# Tuning a nanobody against a Halorussus winged helix-turn-helix regulator

The starting design is a 119-residue nanobody that sits across helices and neighbouring loops of its target, a winged helix-turn-helix transcriptional regulator from Halorussus. Every structure and binding outcome here comes from prediction, not measurement.

Target sequence: MTDATKPITDHVLLDVLGDSPRTRILTVLIDHPDTEFDAERLADYAGVNADTVNVHVSELESWGVVNRSDDDIRTNKDSDAVEAFADAEWELTEYLASKEDVGEVDDDMNPINP

Starting nanobody: QVQLQESGGGLVQAGGSLRLSCAASGITIRGLYVAWYRQTPGKQRERIAIIMNVGSIKYVDSVKGRFTISRDDAKNTMYLQMNSLIPEDTAVYYCNLIDFQGGTYTNFWGRGTQVTVSS

Folding the sequences together gives this model.
Amino acid sequence: MTDATKPITDHVLLDVLGDSPRTRILTVLIDHPDTEFDAERLADYAGVNADTVNVHVSELESWGVVNRSDDDIRTNKDSDAVEAFADAEWELTEYLASKEDVGEVDDDMNPINP
Amino acid sequence: QVQLQESGGGLVQAGGSLRLSCAASGITIRGLYVAWYRQTPGKQRERIAIIMNVGSIKYVDSVKGRFTISRDDAKNTMYLQMNSLIPEDTAVYYCNLIDFQGGTYTNFWGRGTQVTVSS
């Protein structure tokens, strides 16, 4: 079985907010709202050290964006902030799709998205 | 050359179902944002479903519970299962890929397939 890349890489939220351990962990939680993580699995998905995950999970819990029960870490789907981040991702990807529709052209005056 | 080919459109009675397919060539869809849009005459094209590059799925409210977006990376194909169709679903449906490389985004669009839902 070929091991698929688990760490997030290029992602619109990382581009907009900056690529840091905190934004990587947040982005994984936003994109996997129904997944139960432990610290090691979350670290694997985010591409960060497990010790970094525990620090940031405690901070995210204090902001109400994550729920924790024993070793389980999961996104707080009742959080308005979580919903706002998910909405931002939705709108940013829509904006990116709409840019190509306005006929951006190269030096030859041809549409870039044929 | 990247090409997206939609299929599965057609005429269907209200309450019926259709499954749209979008086969990609010249690009691998694994890891890309994949989406379905639709457009009715006189309106702007509307995104109705997306799979984010890490796998989360979102829908516009008007299709939630009725439509299901999916992908088969082994077949390099994405799908839209459309159930409980209503006349308001009549539109041209387009598949869309967003390739994300180092802060540069490139869109790819299919040519569209017509779905007509008769009352």

Residues are numbered sequentially along each chain, not by an antibody scheme. The binder's framework residues Y37 and R47 hold target E94, while I50 and K58 in CDR2 lie against target W90 on the same helix. Binder V54 and S56 meet target D31, and CDR3 reaches target D10, D15, L96 and A97. Each round modifies the best design so far.

## Round 1: I50L, N53S and F108L

What is the predicted effect of I50L, N53S and F108L on binding?

Result: Neutral. The starting design stays.

Leucine at binder position 50 rests on target W90 as isoleucine does. The shorter S53 loses a hydrogen bond to the backbone of target D10, and L108 only grazes the target. The binder shifts, giving up contacts with target I8, D31 and H32 at no clear net cost.

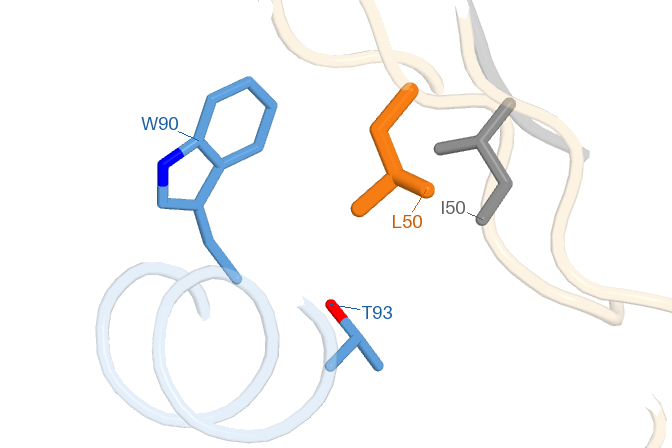
I50L beside target W90 and T93, with the old side chain gray, the new one orange and target residues blue. Only one of the repeated predictions is pictured each time, with dashes for its possible hydrogen bonds; the text goes by what most predictions agree on, which may be fewer bonds.

## Round 2: N53Q and N107G

Would N53Q and N107G help or hurt the modelled interaction?

Result: Neither, really. They are not kept.

Glutamine preserves the amide at binder position 53 and its hydrogen bond to the backbone of target D10. Glycine at 107 loses the bond to the backbone of target A97, which therefore seems dispensable here.

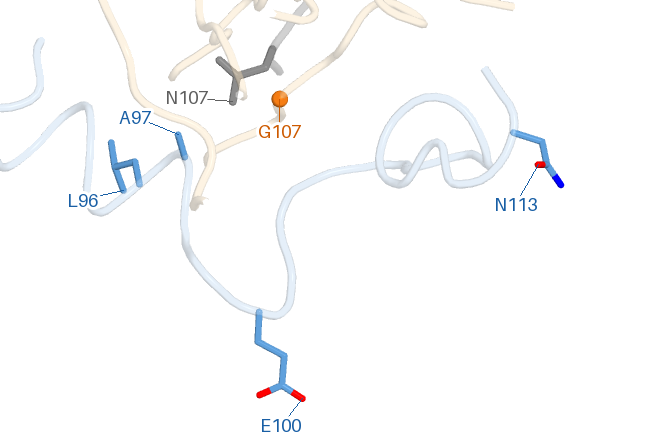
N107G with target L96, A97 and E100.

## Round 3: F100E and Y105I

Do F100E and Y105I impair binding?

Result: No; predicted binding is left intact, and the starting design stays.

Binder E100 brings a negative charge close to target D10 and D15, and I105 cannot make tyrosine's hydrogen bond to D15. Both look unfavorable, but the binder adjusts so that E100, I105 and I98 all touch target L96, which may compensate.

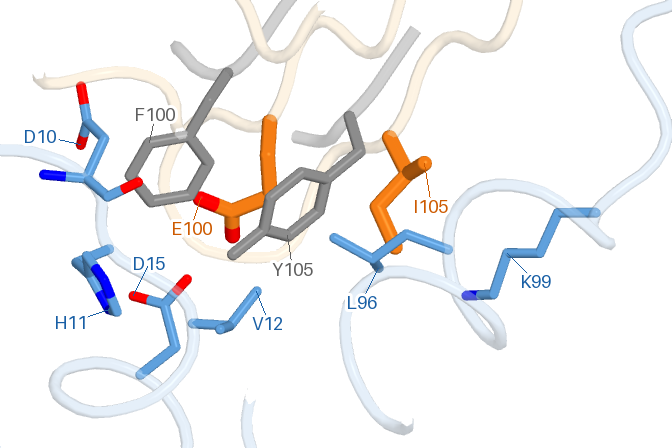
Y105I and F100E with target D10, D15, L96 and K99.

## Round 4: S56K

How would you characterise the impact of S56K on the bound state?

Result: The modelled bound state is about as stable as before. S56K is set aside.

The binder's new lysine trades serine's contact with target D31 for a hydrogen bond to the backbone of I30. Binder V54 meanwhile loses its backbone hydrogen bond to target H32, so gains and losses may cancel.

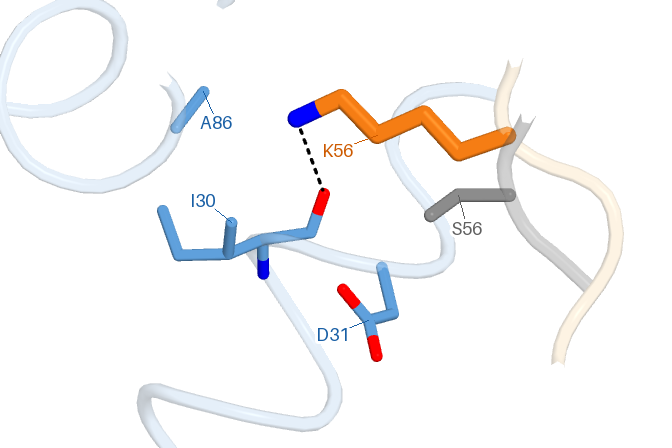
S56K with target I30, D31 and A86.

## Round 5: Y33H, G103N and Y105D

Are Y33H, G103N and Y105D expected to improve, impair or maintain binding?

Result: They likely impair it, and are dropped.

In the starting design, binder Y33 hydrogen-bonds to the backbone of target V12 and touches T93, while binder Y105 bonds to target D15 and leans on L96. Binder G103 just brushes D15. The variant cannot be placed reliably, so its contacts are unknown. Repulsion between the new aspartate and target D15 is plausible, but no single substitution can be blamed.

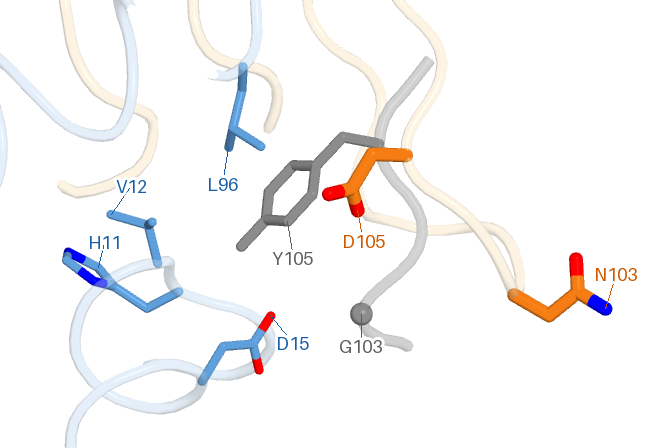
Y105D and G103N, with the variant laid onto the earlier design's pose, near target V12, D15 and L96.

## Round 6: Y33V, F100L and G102K

What do Y33V, F100L and G102K do to predicted binding?

Result: Neutral. None is carried forward.

Binder V33 loses tyrosine's contacts with target V12 and T93. In a shifted pose, binder L100 spreads over target D10, H11 and V12, and the backbone of K102 hydrogen-bonds to D10, perhaps offsetting that loss.

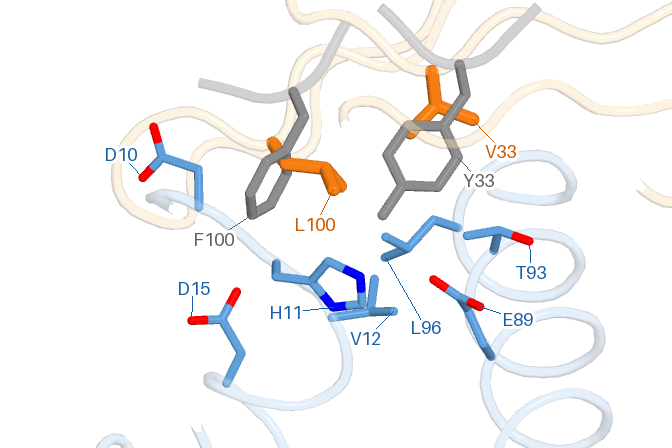
F100L and Y33V with target D10, H11, V12 and T93.

## Round 7: N53W, F100L and N107V

Would N53W, F100L and N107V help or hurt the interaction?

Result: Neither, by the prediction. The starting design stays.

Binder W53 lies against target I8, H11, D31 and H32, L100 again covers target D10 to V12, and V107 meets target A97 and E100. However, the hydrogen bonds from binder positions 53, 54 and 107 disappear. Broader packing at the expense of polar contacts appears to be an even trade.

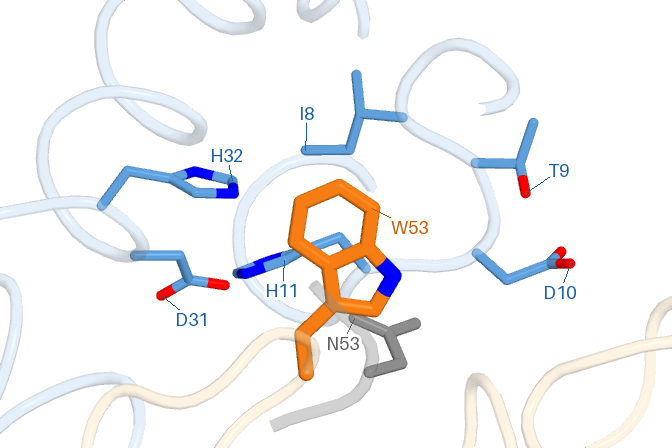
N53W with target I8, H11, D31 and H32.

## Round 8: G102S

Does G102S impair binding?

Result: No; computed binding is essentially unchanged. The serine is not kept.

Binder G102 only skims target D10, and serine finds no lasting partner. The backbone hydrogen bond from binder V54 to target H32 also goes, without evident penalty.

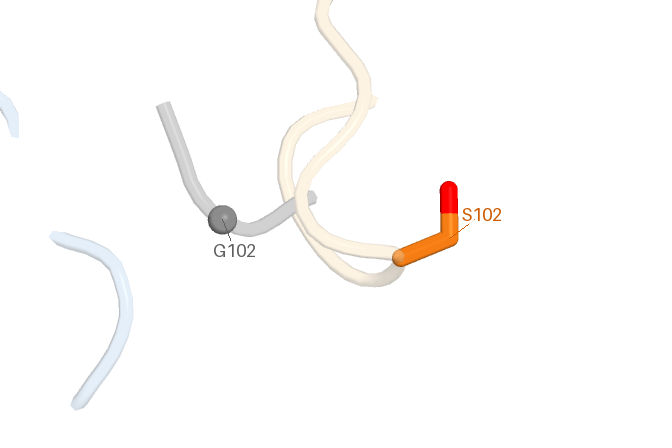
G102S, with the old binder laid onto the new pose and no target residue close enough to draw.

## Round 9: I98Y

What is the impact of I98Y on the bound state?

Result: Its predicted stability is about the same, so I98 stays.

Binder I98 touches target A97, whereas the larger tyrosine meets W90 and T93, further back along the helix. The nanobody adopts a different pose, a reminder that similar outcomes can hide different structures.

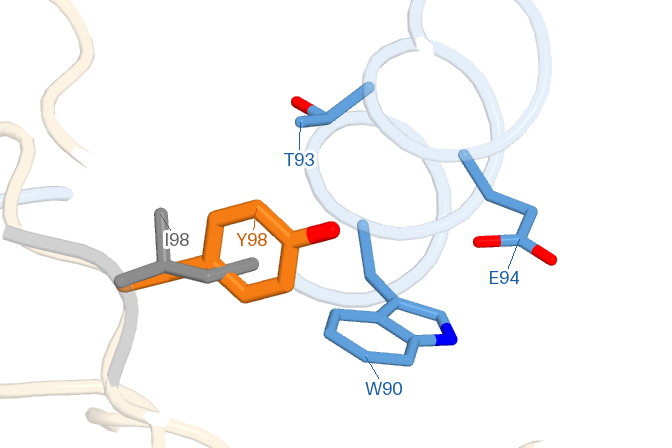
I98Y, with the old binder laid onto the new pose, beside target W90, T93 and E94.

## Round 10: V54I

Is V54I expected to improve, impair or maintain binding?

Result: It likely maintains binding, and is not adopted.

Binder I54 keeps valine's contacts with target I8 and D31 and reaches H11, but loses H32, including the backbone hydrogen bond. A slightly larger hydrophobic side chain seems to offer no net advantage.

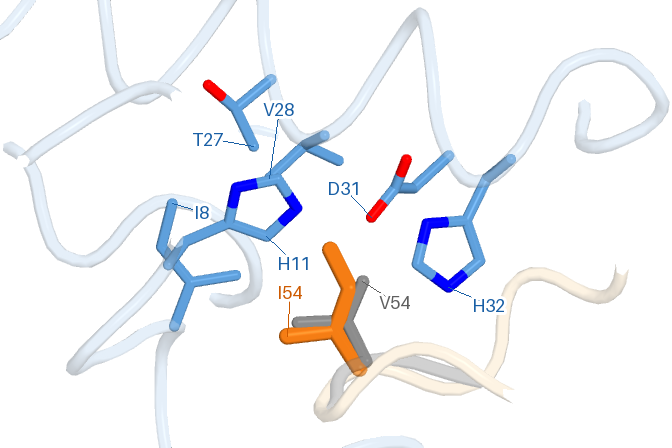
V54I with target I8, H11, D31 and H32.

## Round 11: V54G and F100V

What is the predicted effect of V54G and F100V on binding?

Result: Positive. This becomes the best design so far.

Binder G54 gives up valine's packing and hydrogen-bonds through its backbone to target D31, while V100 still touches target D10. As the binder resettles, its Y33 gains a hydrogen bond to target E89 and its M52 reaches target W90, although N53 lets go of target D10. Removing a side chain may let CDR2 approach more closely, but neither substitution is tested alone.

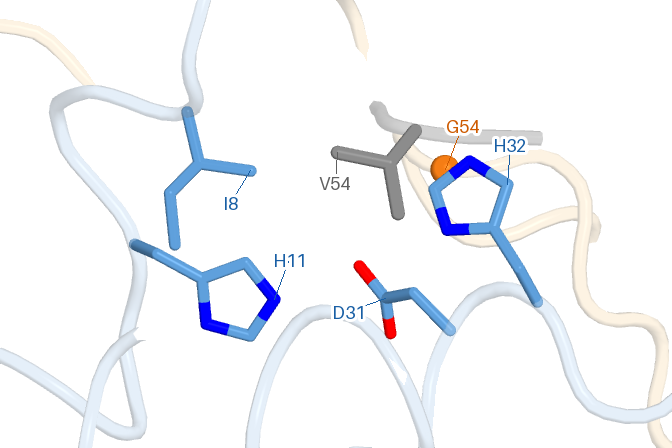
V54G with target I8, H11, D31 and H32.

## Round 12: S56T, K58Q and N107Y

Would S56T, K58Q and N107Y help or hurt the modelled interaction?

Result: Hurt. The round 11 design stays.

In that design, binder K58 forms salt bridges with target E83 and D87. Neutral glutamine replaces them with a hydrogen bond to the backbone of target A86. Binder T56 bonds to the target backbone at I30 and D31, and Y107 lies along target L96, A97 and E100, while binder I98 and Y105 lose touch with A97. Lost charge pairing is a plausible cause, though it is not isolated.

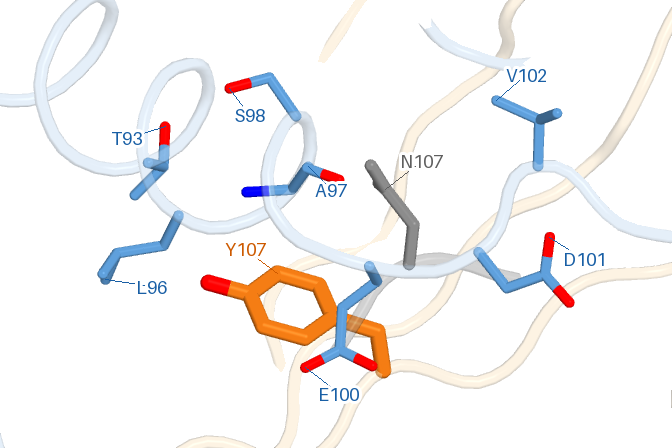
N107Y with target L96, A97 and E100.

## Round 13: Y33F

Does Y33F impair binding?

Result: Yes, predicted binding is impaired. Y33 stays.

Phenylalanine is tyrosine without the hydroxyl. The binder's ring still touches target T93, but loses both its hydrogen bond and its packing with E89, suggesting that the hydroxyl matters in this pose. Valine is tolerated here in round 6, but alongside other substitutions and in a design with no E89 bond to lose.

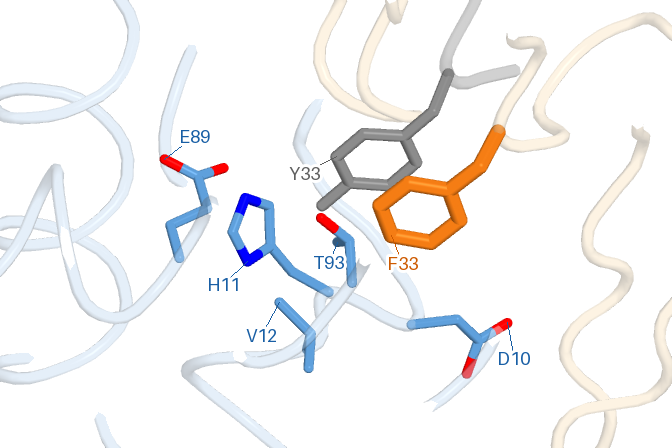
Y33F with target H11, E89 and T93.

## Round 14: M52F, S56A and T106S

How would you characterise the impact of M52F, S56A and T106S on the bound state?

Result: The modelled bound state is strongly stabilised. All three join the best design so far.

Binder F52 keeps methionine's contacts with target E89 and W90 and adds A86. Binder A56 retains serine's backbone hydrogen bond with target D31 and its packing against D31 and P33. Position 106 has no lasting target contact either way. The pose adjusts: binder R47 engages target T93 more fully and Y33 bonds to target H11, while CDR3 sheds some packing.

A rigid aromatic ring may fit this helix face better than flexible methionine, but the gain belongs to the three substitutions together.

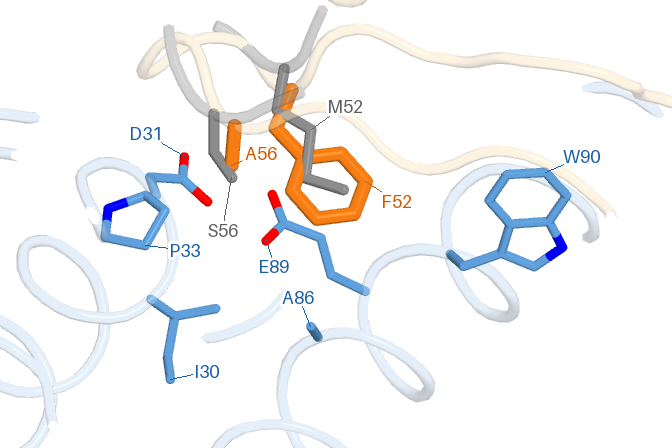
M52F and S56A with target D31, P33, A86, E89 and W90.

## Round 15: N53L

Is N53L expected to improve, impair or maintain binding?

Result: It likely improves binding, and is carried forward.

By now binder N53 makes only glancing contact with target H11, D31 and E89. With leucine, the backbone at 53 hydrogen-bonds to D31, while binder Y33 loses its bond to target H11. Leucine may help indirectly by settling the loop, but the contacts do not explain why this side chain is preferred.

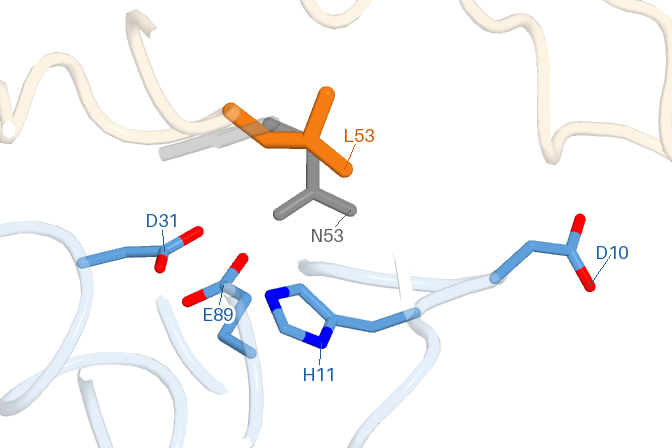
N53L with target H11, D31 and E89.

## Round 16: G54L, Y105R and N107D

What is the predicted effect of G54L, Y105R and N107D on binding, in brief?

Result: Strongly negative. The round 15 design stays.

Binder L54 keeps the backbone hydrogen bonds to target D31 and H32 and adds packing that extends to I8 and V28. Binder R105 still touches target L96 but loses the bond to D15, and D107 remains against target A97. These contacts hardly explain so large a drop. Crowding at 54, the lost D15 bond and extra negative charge facing an acidic target could each contribute.

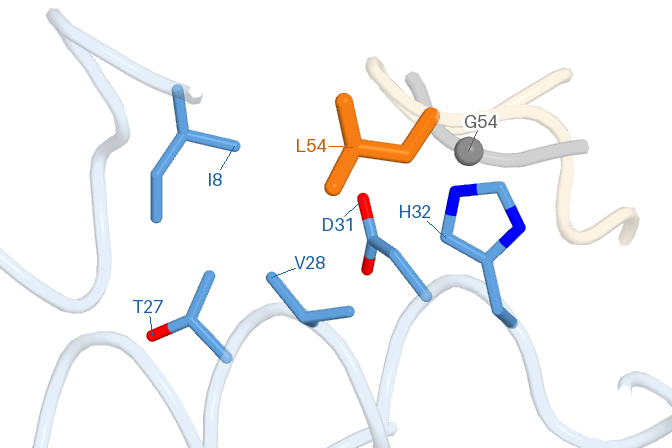
G54L with target I8, V28, D31 and H32.

## Round 17: A56S and K58R

Would A56S and K58R help or hurt the predicted interaction?

Result: Hurt. Neither is kept.

Binder R58 preserves the salt bridges with target E83 and D87, but S56 loses target D31 and touches only P33. The binder shifts, loosening R47's hold on target T93 and moving F52 off target A86. Serine makes the D31 bond in the round 11 design, so the bulkier arginine may be involved, though their effects cannot be separated.

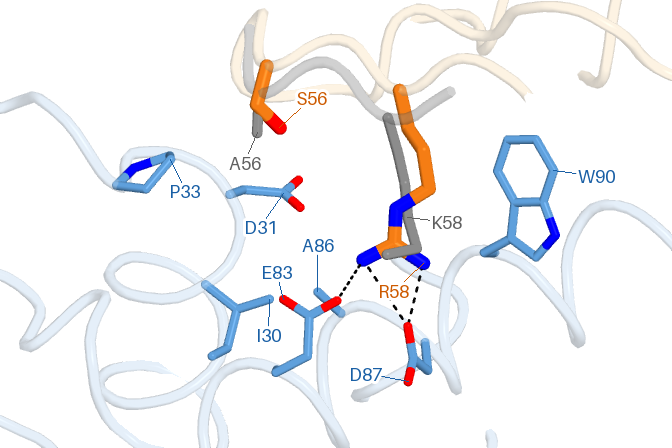
K58R and A56S with target D31, P33, E83, D87 and W90.

## The resulting design

The best design overall comes from round 15. It carries M52F, N53L, V54G, S56A, F100V and T106S, and is predicted to bind far better than the start, with a confidently modelled interface.

Final nanobody: QVQLQESGGGLVQAGGSLRLSCAASGITIRGLYVAWYRQTPGKQRERIAIIFLGGAIKYVDSVKGRFTISRDDAKNTMYLQMNSLIPEDTAVYYCNLIDVQGGTYSNFWGRGTQVTVSS

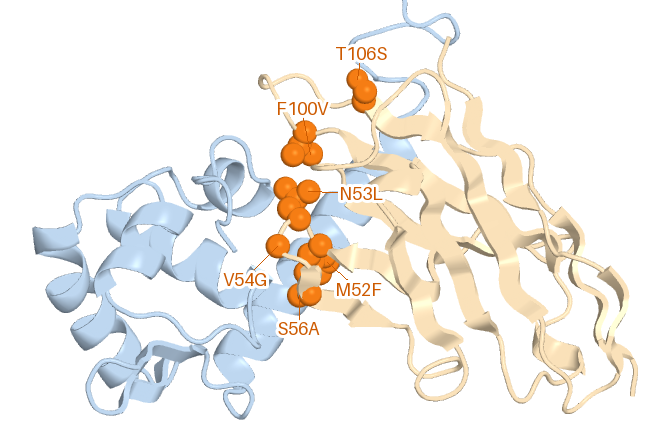
The whole final complex, with the target pale blue, the binder pale orange and side chains that differ from the start as orange spheres.

## What this target wants from a binder

On the target helix around W90, the predictions favor hydrophobic packing bordered by partners for the acidic residues. Binder I50, F52 and V60 gather on W90. Around them, binder K58 pairs with target E83 and D87, R47 and Y37 hold target E94, and the Y33 hydroxyl bonds to target E89.

At target D31 and H32, they favor hydrogen bonds from the CDR2 backbone, with leucine at binder position 53, glycine at 54 and alanine at 56. In CDR3, hydrophobic I98 covers target T93, L96 and A97, and Y105 bonds to target D15, while positions 100 and 102 appear tolerant.

The preferences for Y33 and L53 have the cleanest support, since each rests on a single substitution. Once the E89 bond forms, the predictions argue against removing the Y33 hydroxyl. More tentatively, because these changes come in groups, they disfavor replacing K58, putting bulk back at 54, and placing aspartate at 105 or 107 against this acidic surface.